Biochemist: What is the target, and where does the antibody Fv sit?

Structural biologist: It is an AsnC/Lrp ligand-binding domain protein from an unclassified Candidatus Bathyarchaeota archaeon. The site spans two helical stretches, adjoining loops and a strand, mixing charged and hydrophobic side chains. All structures and binding effects here are computed, and would need experiments to confirm them.

Biochemist: The target sequence is: MVSIAYILINMDIGKGSVLTEALKEIPEIKELYNVYGIYDYVVRVEAETIDQLKYIIAKKIRPLNHIKSTLTMIAIE

Our starting template is: VH: QVQLQQPGAELVKPGASVKLSCKASGYTFTNHFINWVKQRPGQGLEWIGNIVLAEGLTHYNEKFKNKATLTVDTSSSTAYMQLSSLTSDDSAVYYCANWFLREAYWGQGTLVTVSA VL: DIVMTQAAPSVPVTPGESVSISCRSSKSLVGSFGTSFVYWFLQRPGQSPQLLIYRASKRYSGVPDRFSGSGSGTAFTLRISRVEAEDVGVYYCLQDYSLSHTFGAGTKLELK

Predicted starting complex, target first:
């Protein structure tokens, strides 16, 4: 069974390629999209449990440079 | 400059507990995590688990989940590992370390000696 | 857990020679974007481990270019060209692919 989160990311202007390369180096990130709207990117994170999703977000995503804000959506399925 | 400071040694008796400290400096403590690693004399490295410093979220190696308890005190920028029910098998150097993306930092290790 | 196997417990070497140290994983360590999640550390006698290589092939800042990493999937190699006396120690691979990290058993580089 796989738990899924989608994380909407706003980033510092002009830093898209730096942030994108860092995101690609996180094994739990399975998909990455540049999107239209009030956010710049959507990433898909997979883990075995919701607690592991929280762990990955806090440990691997939040410390990244150039993130202005995030919104985390945990999928129910 | 990032530094992880550990006390050099702890002498403890069988059956007791010990609480090892790892003080972080040189970066924002709350945005990082600490791994703990065991090394018996003349042996290899074993990962024990880690703790996310901002939220206290933990992940353990199954081998150690009934031996080690990881905690954090953000006010002192210090991570802790408590080892319980000590035996001679617990005599080792214990490292705290951070590795993420292109960086890695290691403490100097704490030698724990379990002796009657 | 993902098993990391370093088949050689030691490798004797003469200064100036080149050597390779192997590490194999029980599972592919390749992420969705092609990255292999392997670190290489060196532990010199009496010291804490230090980072040499991250993401299987990238040298850490300040590491001499005689150290190189290669491999993908389940097989990884650390190569040391023109070995120097300061390179003596134990080399460990580490997988950071899963949340339960695993070290290889280590390969000791010894002078002949």

Numbering is sequential along each chain, and residues without a VH or VL label are the target's. What does VL D96S/Y97W do?

Structural biologist: VL D96 grazes target P27 and K60, while VL Y97 rests on P27. This candidate is a much poorer predicted binder, with no reliable pose. Lost charge or added bulk could be responsible.

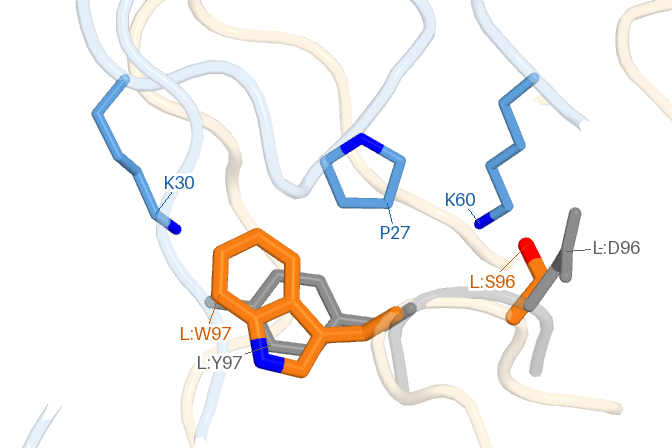
VL D96S/Y97W near target P27, K30 and K60, with old side chains gray, new ones orange and target residues blue. The close-ups each come from a single predicted structure, whose polar contacts are dashed; the text counts only contacts that most of the models share.

Biochemist: And VH N50V/T58E/H59L?

Structural biologist: All three meet target Y55: VH N50 by a hydrogen bond, VH H59 by packing and VH T58 only faintly. The candidate is predicted to bind worse. Valine hardly reaches Y55, and the other replacements make no lasting contact. VL S32 gains a backbone hydrogen bond to K30, but neighboring VH packing and the salt bridge to R62 disappear, suggesting that this loop loosens.

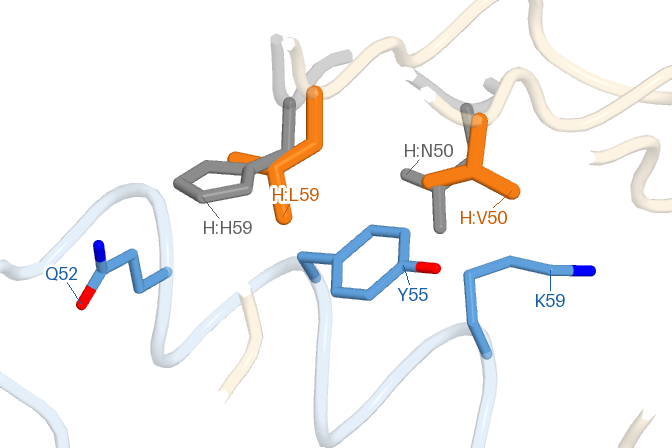
VH N50V and H59L beside target Q52, Y55 and K59.

Biochemist: What about VH N50L/E55D with VL L99I?

Structural biologist: VH N50 hydrogen-bonds to Y55, VH E55 pairs with R62, and VL L99 lies against Q52, Y55 and I56. Together the replacements are predicted to diminish binding sharply, leaving the pose uncertain. Leucine cannot supply that hydrogen bond and aspartate has less reach, though neither effect is isolated.

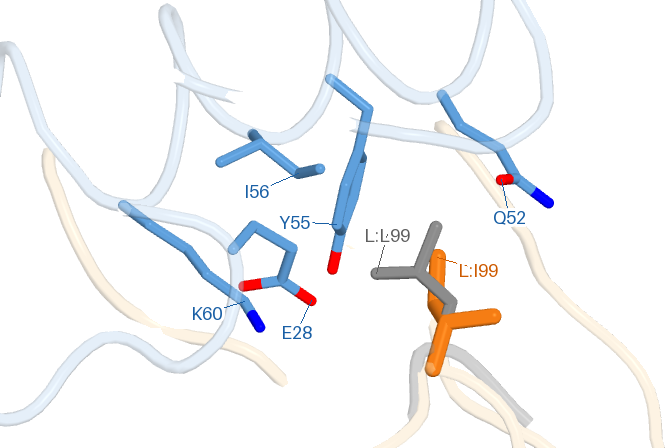
VL L99I among target E28, Q52, Y55, I56 and K60.

Biochemist: VL R55K alone?

Structural biologist: The arginine leans on target E25. Predicted binding is essentially unchanged. Lysine keeps both the contact and a positive charge beside this acidic residue.

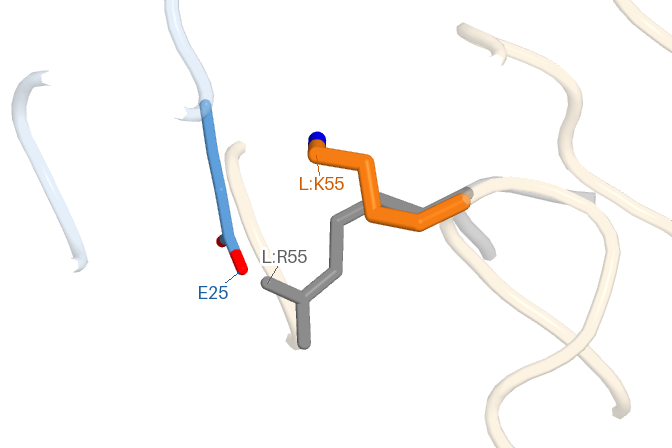
VL R55K next to target E25.

Biochemist: How does VH F33Y with VL L99K fare?

Structural biologist: VH F33 lies along target K59, and VL L99 covers Q52, Y55 and I56. The pair is predicted to bind far worse, and no dependable pose emerges. Burying a charge on that largely nonpolar patch may be costly, as may the added hydroxyl.

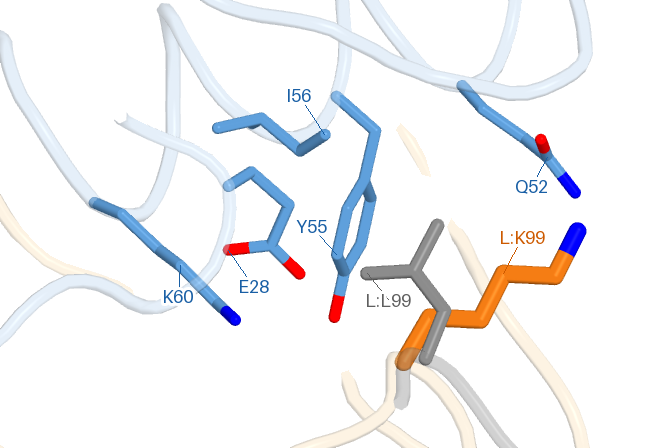
VL L99K with target E28, Q52, Y55, I56 and K60.

Biochemist: And VL F37V/Y97F/L99F?

Structural biologist: VL F37 spans target E25, I26 and P27, VL Y97 also touches P27, and VL L99 sits on its patch around I56. This is a far poorer predicted binder, without a trustworthy pose. Valine might leave a gap, while a ring at VL 99 might crowd the helix.

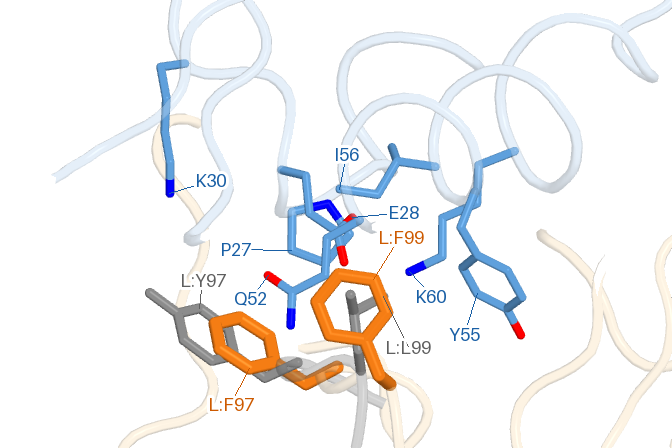
VL Y97F and L99F near target P27, E28, K30, Q52, Y55, I56 and K60.

Biochemist: What happens with VH N31K?

Structural biologist: The asparagine only brushes target P63. Its replacement is predicted to boost binding. Lysine packs against the proline, probably because its longer chain reaches farther, and this candidate becomes the template.

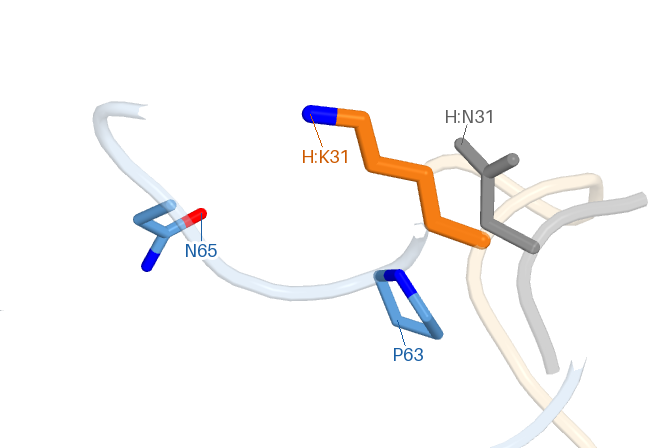
VH N31K beside target P63 and N65.

Biochemist: What of VH L101Q with VL T35V/H101N?

Structural biologist: VH L101 rests on E25, VL T35 skims K24 and E25, and VL H101 hydrogen-bonds to K59. The candidate is a better predicted binder. Glutamine stays on E25 and adds a hydrogen bond to the A22 backbone, valine packs on E25, and asparagine has no stable contact. The gains plausibly outweigh the lost bond, and all three replacements enter the template.

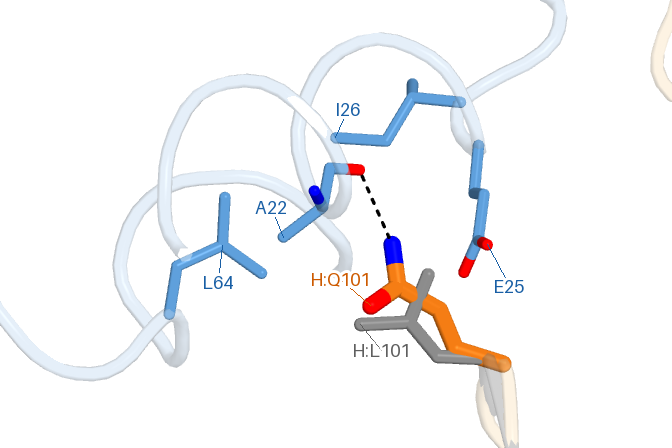
VH L101Q near target A22, E25, I26 and L64.

Biochemist: How about VH V52I with VL F33L/F37L?

Structural biologist: VH V52 touches Y55, A58 and K59. VL F33 stretches across K24 and I29 through L32, and VL F37 across E25 through P27. The combination is predicted to bind much worse. Isoleucine keeps valine's partners, but VL L33 retains only K24, VL L37 loses I26, and VH Q101 stops packing on E25. New contacts elsewhere, including a VL D96 salt bridge to K59, apparently cannot replace the broad aromatic faces.

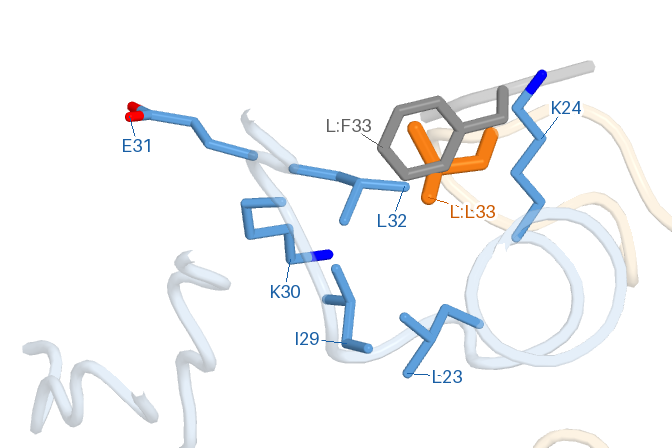
VL F33L against target L23, K24, I29, K30, E31 and L32.

Biochemist: And VL R55K/L99I?

Structural biologist: In this template VL R55 packs and forms a salt bridge with E25, while VL L99 meets Q52, Y55 and I56. The candidate is predicted to bind better and becomes the template. Both replacements keep the same partners, so contacts don't explain the gain. Isoleucine may fit more snugly, but the lysine's earlier neutral result comes from a different template, so credit stays shared.

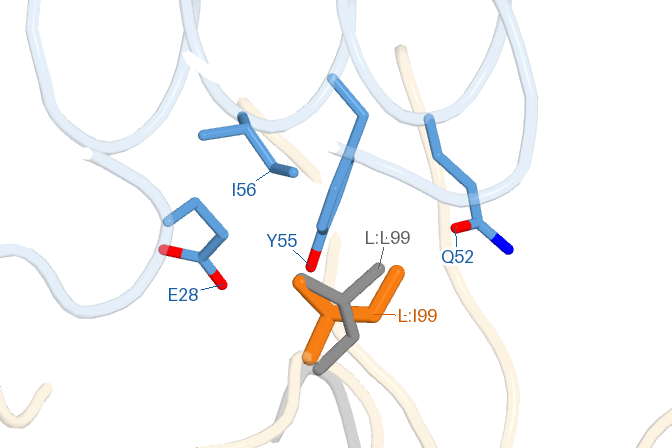
VL L99I facing target E28, Q52, Y55 and I56.

Biochemist: What does VH K31E/V52W do?

Structural biologist: VH K31 now only grazes P63, and VH V52 nestles against Y55, A58 and K59. These replacements are predicted to diminish binding greatly, with no convincing pose. Tryptophan may be too large there, and the charge reversal could contribute.

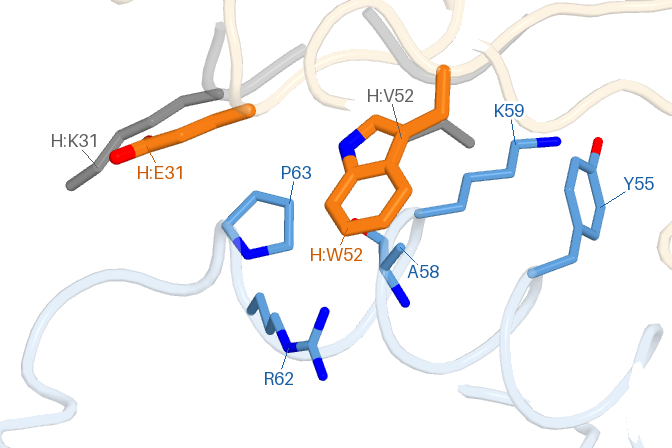
VH K31E/V52W overlaid on the template's pose, with target Y55, A58, K59, R62 and P63.

Biochemist: VL F33Y by itself?

Structural biologist: The phenylalanine covers target K24 and I29 through L32. One added hydroxyl makes a much poorer predicted binder. Tyrosine keeps K24 and hydrogen-bonds to the L32 backbone, but loses the remaining packing. Accommodating the hydroxyl probably displaces the ring.

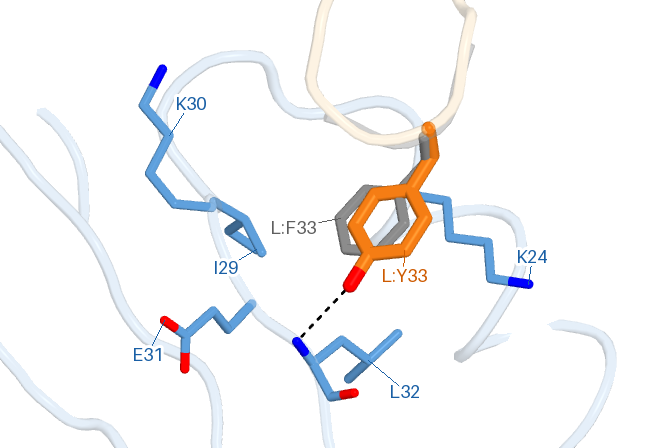
VL F33Y with target K24, I29, K30, E31 and L32.

Biochemist: And VH L57Y?

Structural biologist: The leucine lies on target K54 and Y55. The candidate is predicted to bind about equally well, so the template stays. Tyrosine additionally reaches A58, but VH Q101 loses its E25 packing, perhaps cancelling the gain.

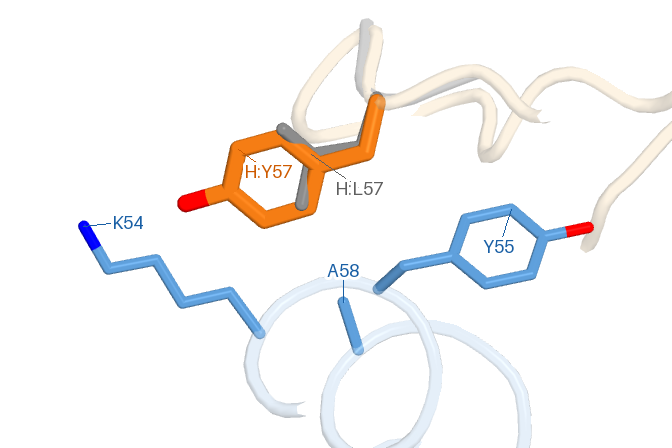
VH L57Y beside target K54, Y55 and A58.

Biochemist: What about VH N50I/V52E/F100E?

Structural biologist: VH N50 hydrogen-bonds to Y55 and packs on it and K59, VH V52 contacts both plus A58, and VH F100 rests on K60 and L64. The result is a far poorer predicted binder whose pose is unresolved. Despite the nearby lysines, glutamates probably substitute badly for nonpolar packing, and isoleucine cannot make the hydrogen bond.

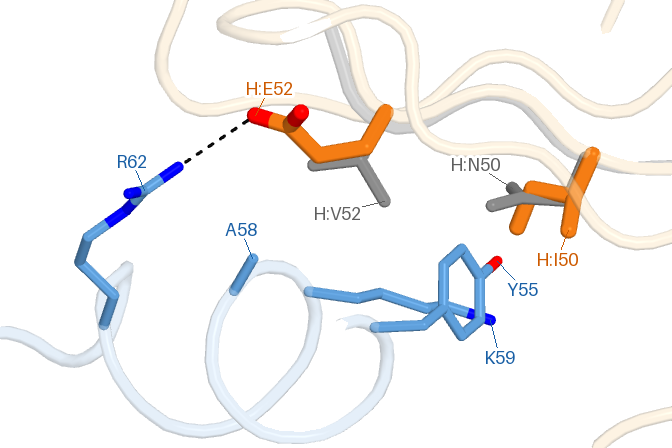
VH N50I and V52E near target Y55, A58, K59 and R62.

Biochemist: How does VH F100W compare?

Structural biologist: That phenylalanine sits against target K60 and L64. Predicted binding hardly changes, and the template stays. Tryptophan keeps K60 but loses L64, while the VH Q101 bond to A22 and VL F37 packing on I26 also go. The contacts don't explain why this costs so little.

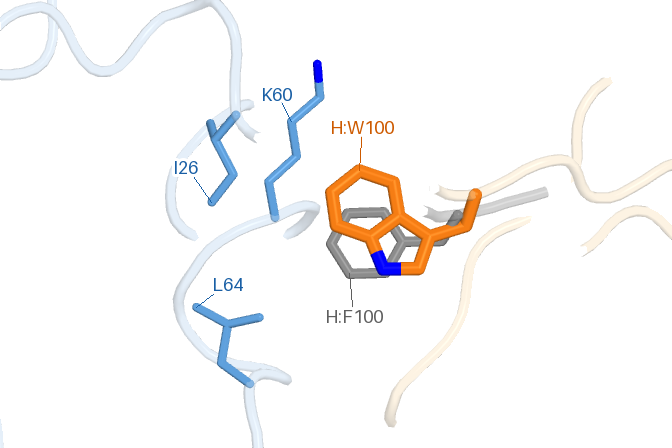
VH F100W among target I26, K60 and L64.

Biochemist: Which design comes out best overall?

Structural biologist: The one carrying VH N31K/L101Q and VL T35V/R55K/L99I/H101N. It is a far better predicted binder than the start, with a confidently modelled interface. Its sequence is: VH: QVQLQQPGAELVKPGASVKLSCKASGYTFTKHFINWVKQRPGQGLEWIGNIVLAEGLTHYNEKFKNKATLTVDTSSSTAYMQLSSLTSDDSAVYYCANWFQREAYWGQGTLVTVSA VL: DIVMTQAAPSVPVTPGESVSISCRSSKSLVGSFGVSFVYWFLQRPGQSPQLLIYKASKRYSGVPDRFSGSGSGTAFTLRISRVEAEDVGVYYCLQDYSISNTFGAGTKLELK

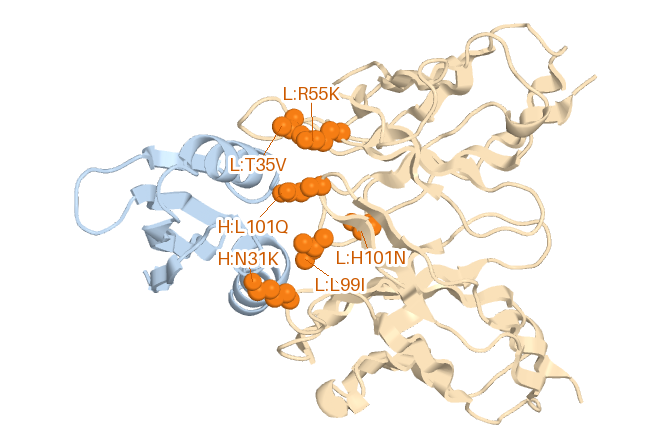
The final complex, with the target pale blue, the binder pale orange and side chains that differ from the start as orange spheres.

Biochemist: So what does this target want from a binder?

Structural biologist: Along target K24 through L32, the predictions favor aromatic packing, most clearly phenylalanine at VL 33, supported by VL F37 and Y97. Around E25 they favor positive charge, from VL K55 and VH R102, with VL V35 alongside and VH Q101 reaching the A22 backbone.

On the helix bearing Y55, they favor compact hydrophobic residues at VH 52 and VL 99, a hydrogen bond from VH N50, packing from VH F33 and H59, and VH E55 opposite R62. Lysine at VH 31 helps near P63, while VH 57 and VH 100 tolerate larger aromatics without benefit.

Avoid tyrosine at VL 33. With less certainty, since these replacements come in groups, avoid shrinking the VL aromatics, making VH 50 nonpolar, or putting charge or large rings at VH 52 and VL 99.